# Editing a nanobody against a BON domain-containing protein

The target was a BON domain-containing protein from Planctomycetota, possibly a single domain of it: MQQSSTSQPDASFAVQADSHRNTSDRESSQETAVIKRIRFAFSTNPKVRAFSAGLQVSLEGSRIVLQGQAPSEADRQSLTALIRQAGVLGQICNHVLVG

The starting binder was a 124-residue nanobody: QVQLVESGGGLVQAGDSLRVSCAGSGFTSSIQAMGWFRQAPGKEREFVASITSDGFTFYADSVRGRFTISRDNAESMMYLQMNSLKPEDTAVYYCAALRGGVYFLDDPDGYDYWGQGTQVTVSS

Structure prediction before any mutation:
Amino acid sequence: MQQSSTSQPDASFAVQADSHRNTSDRESSQETAVIKRIRFAFSTNPKVRAFSAGLQVSLEGSRIVLQGQAPSEADRQSLTALIRQAGVLGQICNHVLVG
Amino acid sequence: QVQLVESGGGLVQAGDSLRVSCAGSGFTSSIQAMGWFRQAPGKEREFVASITSDGFTFYADSVRGRFTISRDNAESMMYLQMNSLKPEDTAVYYCAALRGGVYFLDDPDGYDYWGQGTQVTVSS
Repeated sequence: MQQSSTSQPDASFAVQADSHRNTSDRESSQETAVIKRIRFAFSTNPKVRAFSAGLQVSLEGSRIVLQGQAPSEADRQSLTALIRQAGVLGQICNHVLVG
Repeated sequence: QVQLVESGGGLVQAGDSLRVSCAGSGFTSSIQAMGWFRQAPGKEREFVASITSDGFTFYADSVRGRFTISRDNAESMMYLQMNSLKPEDTAVYYCAALRGGVYFLDDPDGYDYWGQGTQVTVSS
């Protein structure tokens, strides 16, 4: 049961529901852990590691957003598979450019 | 009402194979992943295997190479084929389903629906 009395959208106790309060929650242990696991997966794959320093991984709501550049379309597409192989579920918005 | 019902558990000897099944019904929204967890007496529930809606499979290290998860979307069924069973595989096996969001496939806290479990006992 998701007893989410803390981060429920009905945050009736929230005096100021600005983006700062929501973004401080995105530094939650879960968000940090998801990004860390994804970056570890990128760093341990020899082909992706070669360009992974220029990749950005962020969470926007329920989406995993990838930005940056990859050497080829095959390299760009491989990022999704690596995230799944790391055991991470979430909608992946792959905005990585080829070039 | 979402319901998950496991079946196929039983008593087998070490080295045997066994297939457990999970029948799902009552889903009103798409399921993004389904998985198997297990719990031995006195231990915490642990991840076994999961399969995403697009067919990706993910396994705990302790079962990789011995267990195979699969799904039959037409029948709303999920299966776990367990080969080369060991006494340490003895546990109640639970089926679980995850609706969405960003989650670890191996974290039980992320799964929304659970079955009642089926006992698998592996004797030496």

Residues are numbered sequentially along each chain, not by an antibody scheme. The site comprised the target's helical residues Q30, A33, V34, R37 and R84 to A86, strand residues L59, R63 and I64, and loop residues S62 and G87 to G90. The nanobody approached it with CDR2 and CDR3.

Every structure and every effect on binding described here was computed, not measured. Each mutant was made from, and compared with, the best design so far, called the parent sequence. All edits were to the binder.

## 1. L98V

L98, in CDR3, packed against the target's L89. Against the parent sequence, L98V tied on predicted affinity and was not kept. The pose shifted, but valine still reached L89, suggesting that a shorter hydrophobic side chain could serve here.

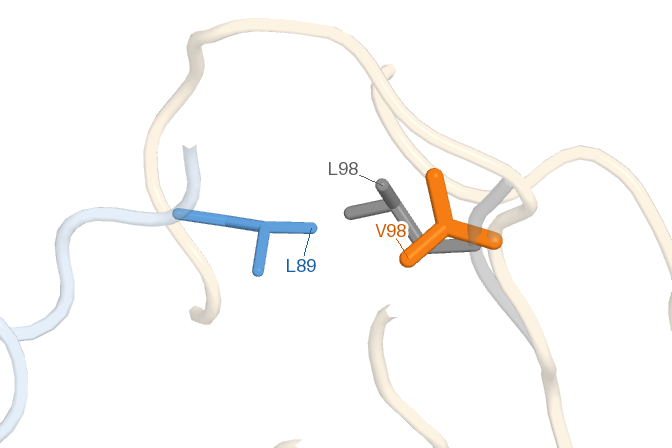
L98V beside the target's L89, with the old side chain in gray, the new one in orange and target residues in blue. Dashes in these pictures mark polar contacts in a single prediction; some don't hold up in repeat predictions, and the text doesn't count them.

## 2. F56L + Y103S

F56, in CDR2, rested on the target's R84 and Q85, while Y103, in CDR3, shared a backbone hydrogen bond with the target's L89. The pair was predicted to be affinity-preserving, and the parent sequence stayed. In a shifted pose, L56 packed only on R84, and S103 retained the hydrogen bond. A bond between backbones needs no particular side chain, which may explain why the tyrosine could go.

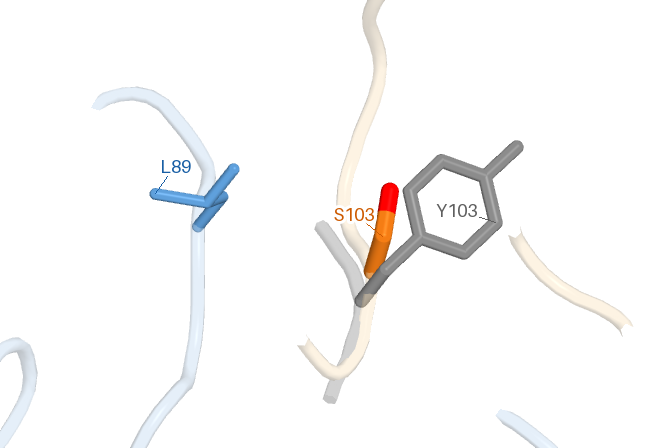
Y103S with the target's L89.

## 3. F58I

F58, in CDR2, lay against the target's A86 and G87. The F58I mutant showed essentially unchanged binding in the prediction and was set aside. The binder moved, bringing I58 onto the target's R84 and F56 onto its A81. These contacts may have made up for those lost.

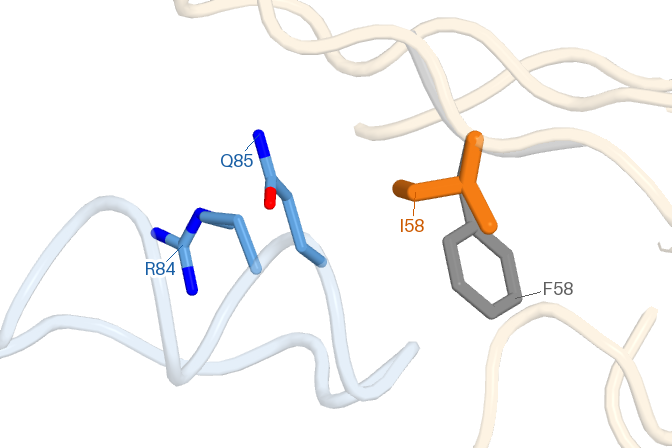
F58I with the target's R84 and Q85.

## 4. F58Q + F104D

These edits replaced F58, on the target's A86 and G87, and CDR3's F104, which nestled among the target's A33, V34, R37 and V88. The mutant lost to the parent sequence on predicted affinity and was dropped. No reliable pose emerged, so its contacts were unknown. Burying a charge in a largely nonpolar patch would plausibly be costly, even near R37, but the effect of Q58 could not be separated.

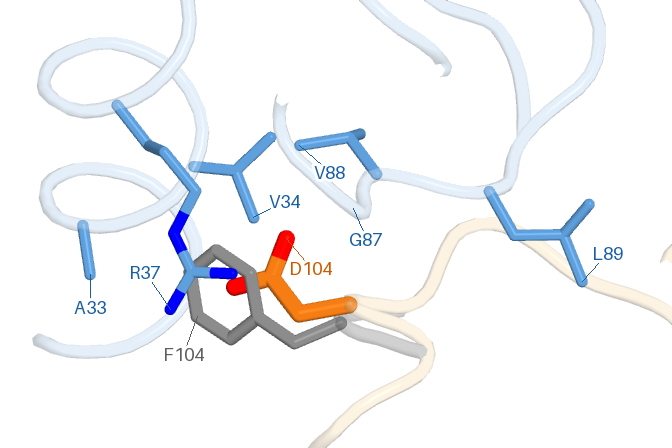
F104D laid onto the earlier pose, among the target's A33, V34, R37, G87, V88 and L89.

## 5. F58H + F104A

The same two phenylalanines, with the same target contacts, became histidine and alanine. This combination was computed to be affinity-preserving and was not adopted. H58 packed on the target's G87, while A104 only grazed V34, R37 and G87. As the pose shifted, the binder's Y103 met the target's Q30, and its D109 formed a salt bridge with the target's R26. Those gains may have masked lost packing, so the tie did not show that position 104 was unimportant.

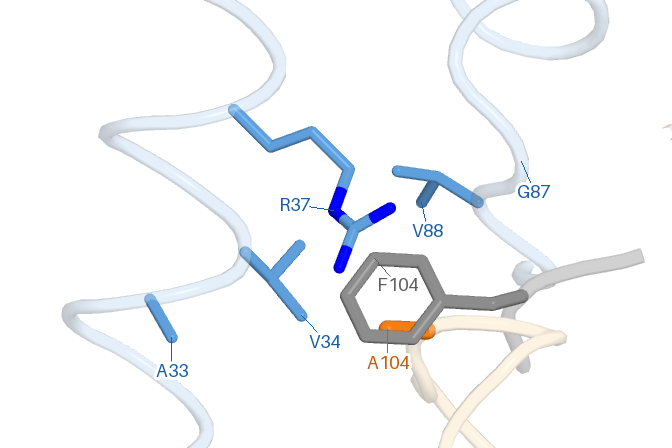
F104A with the target's A33, V34, R37, G87 and V88.

## 6. F58L

Leucine replaced the ring that covered the target's A86 and G87. Predicted binding was about the same, and the parent sequence stood. After a change of pose, L58 merely brushed the target's Q85 and G87, suggesting that close packing here contributed little at this stage.

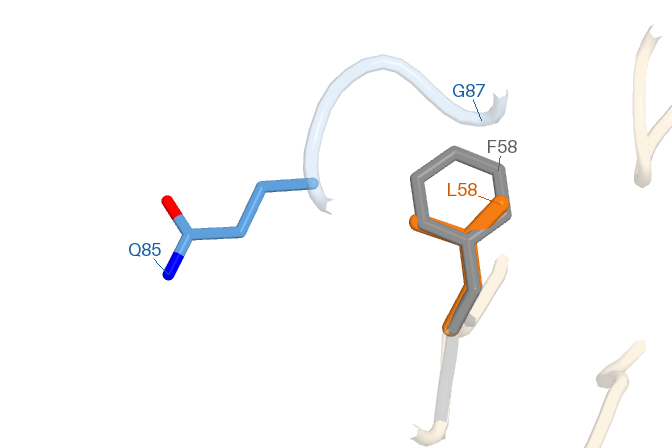
F58L near the target's Q85 and G87.

## 7. D106N

D106, in CDR3, formed a salt bridge with the target's R37. D106N tied with the parent sequence on modelled affinity and was not kept. The neutral asparagine found no stable partner, while a shift brought the binder's Y103 onto the target's Q30. Either the salt bridge was worth little, as is common near solvent, or the new packing offset its loss.

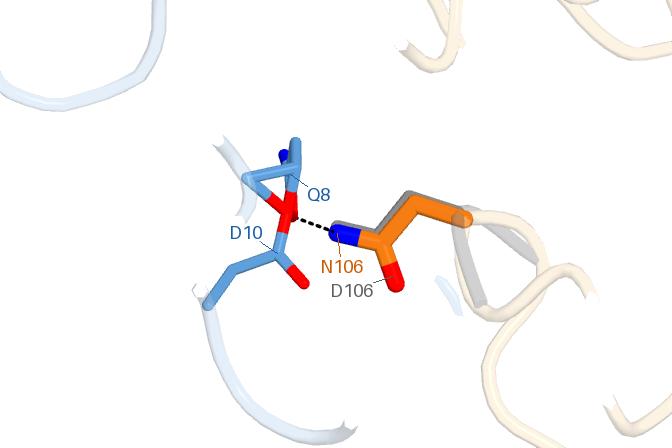
D106N with the target's Q8 and D10.

## 8. Y103V

Y103 held the target's L89 through a backbone hydrogen bond. Y103V was predicted to be affinity-enhancing and became the parent sequence. In an adjusted pose, valine kept that bond and also packed against L89. The likely benefit was a compact hydrophobic side chain meeting the target's leucine, a contact that neither tyrosine nor serine had made.

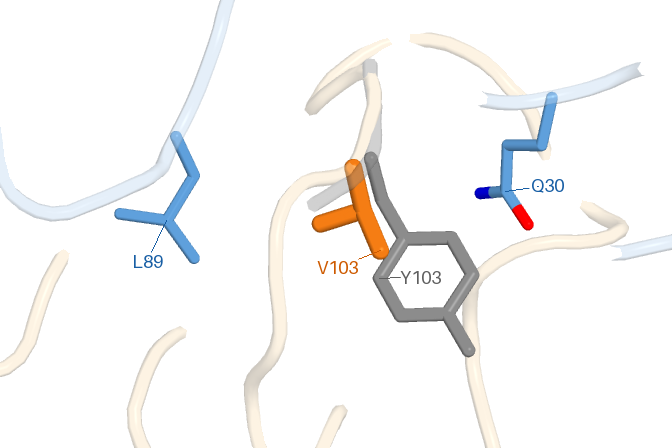
Y103V with the target's Q30 and L89.

## 9. D109E

D109, in CDR3, had only a glancing contact with the target's R26. The D109E mutant showed no real change in computed binding and was left behind. The pose moved, and E109 packed on the target's S4 and made a backbone hydrogen bond with S5. These residues lie near the end of the chain, where flexibility may make contacts less valuable.

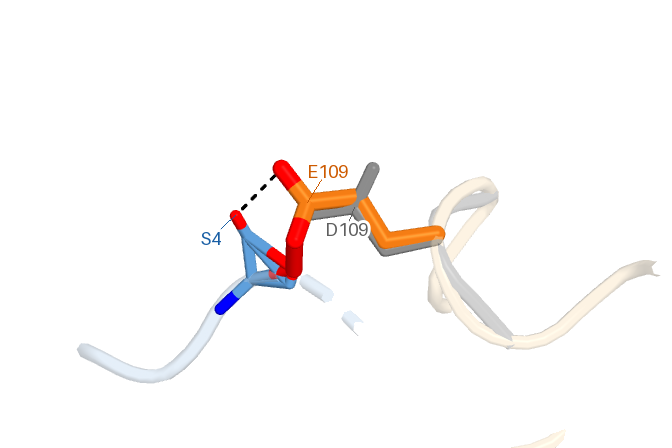
D109E beside the target's S4.

## 10. L98I

L98 still packed on the target's L89, now alongside V103. Against the parent sequence, L98I won on predicted affinity and was carried forward. Isoleucine touched the same residue, so the contacts alone did not explain the gain. It branches near the backbone like valine but is as large as leucine, a combination that may have fitted L89 more snugly.

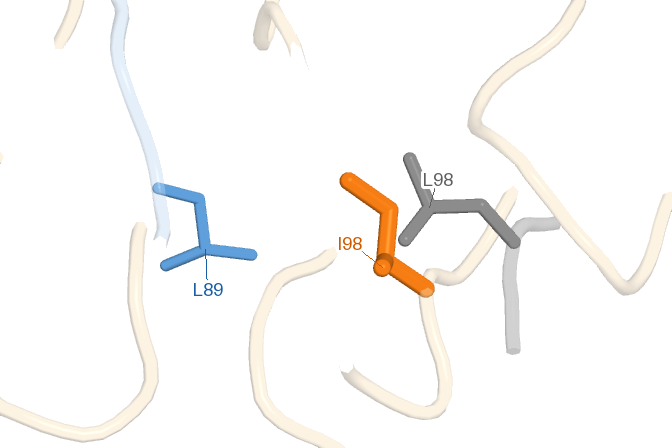
L98I against the target's L89.

## 11. V103L

V103 both packed on the target's L89 and hydrogen-bonded to its backbone. V103L came out as affinity-preserving in the prediction, so valine stayed. Leucine maintained both interactions, and its extra carbon apparently added nothing useful.

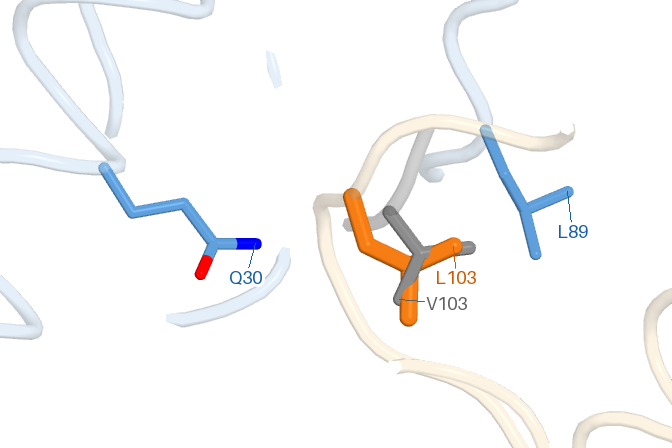
V103L with the target's Q30 and L89.

## 12. F58W

In the current parent sequence, F58 lay across the target's Q85, A86 and G87. The F58W mutant showed poorer predicted binding and was discarded. Tryptophan packed on the same residues, leaving the cause unclear. Since smaller replacements had been tolerated earlier, the double ring may have been too bulky to sit comfortably.

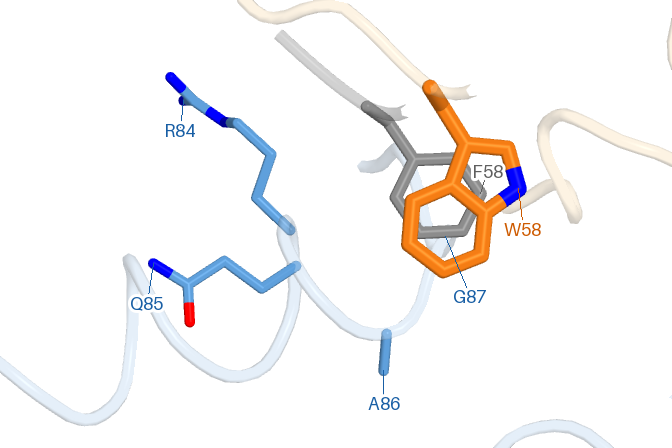
F58W with the target's R84, Q85, A86 and G87.

## 13. F104Y

This edit added a hydroxyl to the ring lodged among the target's A33, V34, R37 and V88. F104Y lost heavily on predicted affinity and was dropped. Tyrosine packed on V34, R37 and V88 and hydrogen-bonded to the backbone of A33 and V34. Helical backbone groups generally have partners already, so the new bonding probably could not repay the cost of crowding a polar group into this patch.

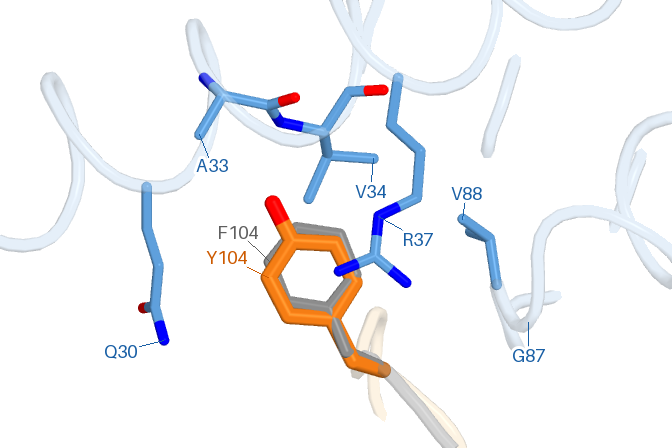
F104Y among the target's Q30, A33, V34, R37, G87 and V88.

## 14. F56W

F56 rested on the target's R84 and Q85. F56W was computed to be affinity-preserving, and phenylalanine was retained. Tryptophan stayed on R84 and traded Q85 for A81. Together with the earlier leucine, this suggested an open position that accepted hydrophobic side chains of various sizes.

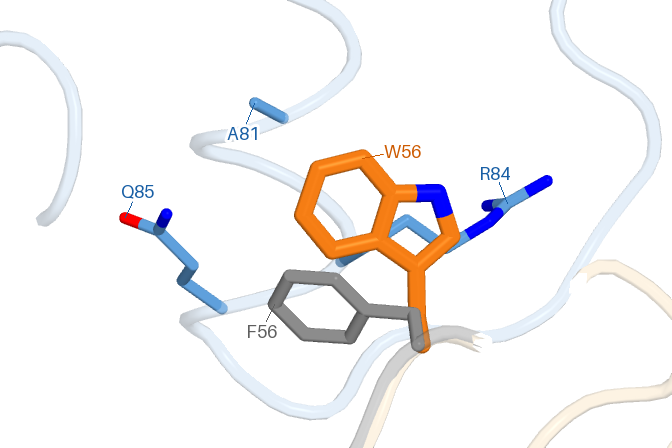
F56W with the target's A81, R84 and Q85.

## 15. F104W

Tryptophan replaced the phenylalanine that contacted the target's A33, V34, R37 and V88. The mutant showed far poorer predicted binding and was rejected. It could not be placed on the target with confidence, so no contacts could be read. Like the tyrosine result, this hinted at little room for anything larger than phenylalanine.

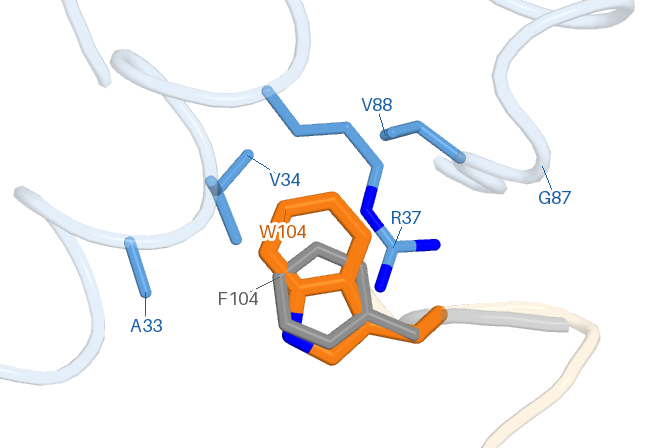
F104W laid onto the earlier pose, among the target's A33, V34, R37, G87 and V88.

## 16. F104L + D109N

F104 occupied its patch on the target's A33, V34, R37 and V88, while D109 by now had no lasting target contact. The pair won on predicted affinity by a wide margin and became the parent sequence. In a shifted pose, L104 packed on A33, V34 and R37, N109 lightly touched the target's Q30, and the binder's F58 left Q85. Leucine may have fitted the confined patch more easily than a rigid ring, and removing the charge at 109 may also have helped. Neither edit was tried alone, so neither could take the credit.

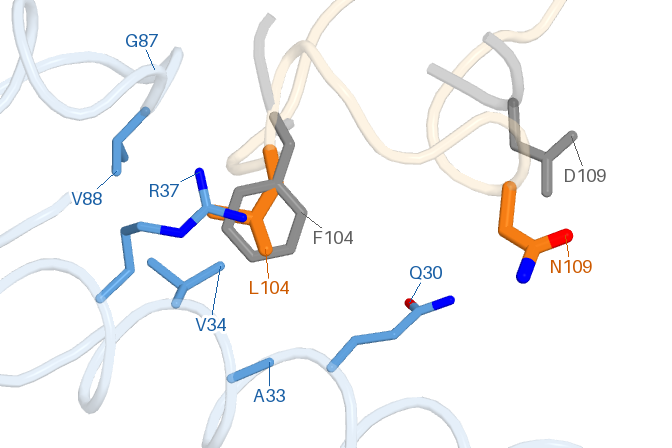
F104L + D109N with the target's Q30, A33, V34, R37, G87 and V88.

## 17. Q32F + V103I

Q32, in CDR1, just reached the target's L89, which V103 held by packing and a backbone hydrogen bond. The mutant was predicted to be affinity-lowering and was not kept. F32 made no closer contact with L89, and I103 kept the bond but lost the packing. That loss may have mattered, although either edit could have caused it.

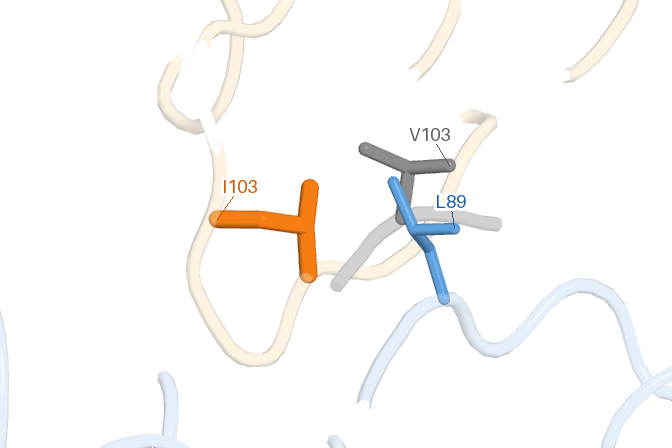
V103I beside the target's L89.

## 18. L105F

L105, in CDR3, made a backbone hydrogen bond with the target's G87 and packed on G87 and L89. The L105F mutant showed much poorer modelled binding and was discarded. Phenylalanine kept the G87 interactions but lost L89, and the pose moved. Although the binder's L104 gained the target's V88, F58 came off A86 and I98 came off L89. The larger ring seemed to have disrupted the hydrophobic cluster around L89.

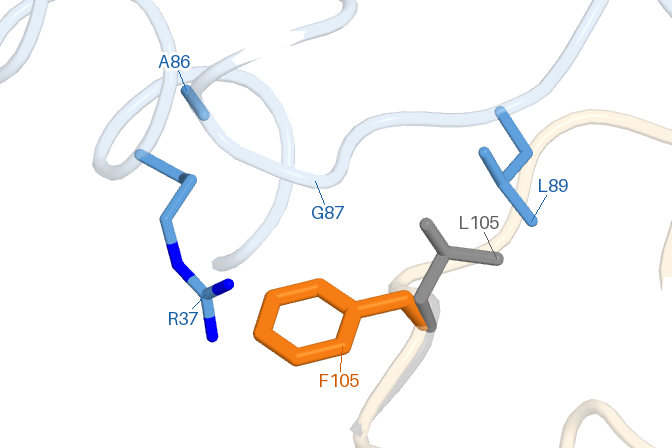
L105F with the target's R37, A86, G87 and L89.

## 19. V102Y + V103W

V102, in CDR3, sat among the target's V34, L59, S62, R63 and I64, while V103 packed on and hydrogen-bonded to L89. Against the parent sequence, the pair lost badly on predicted affinity and was dropped. In a shifted pose, Y102 lost R63 but added packing and a hydrogen bond with the target's E31. W103 kept its backbone bond but packed on Q30 instead of L89. The large rings probably displaced the loop from a closer fit, though their separate effects were unknown.

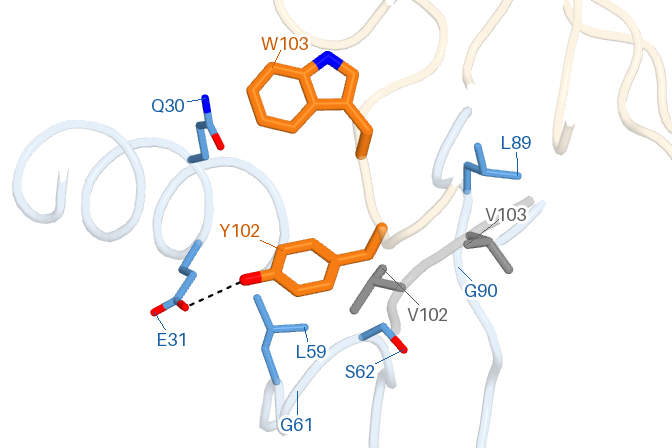
V102Y + V103W with the target's Q30, E31, L59, G61, S62, L89 and G90.

## The resulting design and what the target wants

The best design was mutant 16, carrying L98I + Y103V + F104L + D109N: QVQLVESGGGLVQAGDSLRVSCAGSGFTSSIQAMGWFRQAPGKEREFVASITSDGFTFYADSVRGRFTISRDNAESMMYLQMNSLKPEDTAVYYCAAIRGGVVLLDDPNGYDYWGQGTQVTVSS

It had a confidently modelled interface and was predicted to bind far better than the starting nanobody.

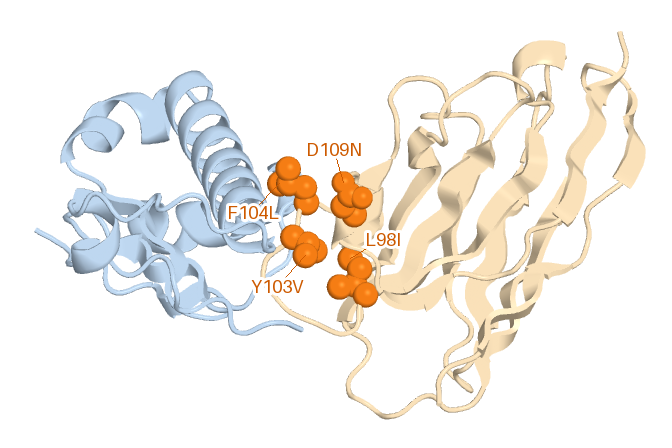
The whole final complex, with the target in pale blue, the binder in pale orange and the side chains that differ from the start as orange spheres.

The predictions favored compact hydrophobic side chains in CDR3. The target's L89 was the focus, surrounded by the binder's I98, V103 and L105, together with T52 from CDR2. Leucine served as well as valine at 103. Backbone hydrogen bonds from 103 to the target's L89 and from 105 to its G87 aligned the loop. On the neighboring surface, V102 filled the patch around the target's V34, L59 and I64, and L104, introduced together with neutral N109, fitted against A33, V34 and R37.

The edges appeared more forgiving. The binder's F56 on the target's R84 and F58 on A86 and G87 tolerated several replacements. Salt bridges joined the binder's D54 to R84 and D106 to R37, though the first was never probed and the second could be removed at little predicted cost.

The predictions argued against added bulk: tyrosine or tryptophan at 104, phenylalanine at 105, tryptophan at 58, and large rings at 102 and 103 together. Aspartate at 104 was also suspect, though tried only in a pair. Extra hydrogen bonds did not rescue these larger side chains where they formed, and the modelled interface favored a close nonpolar fit that kept L89 covered.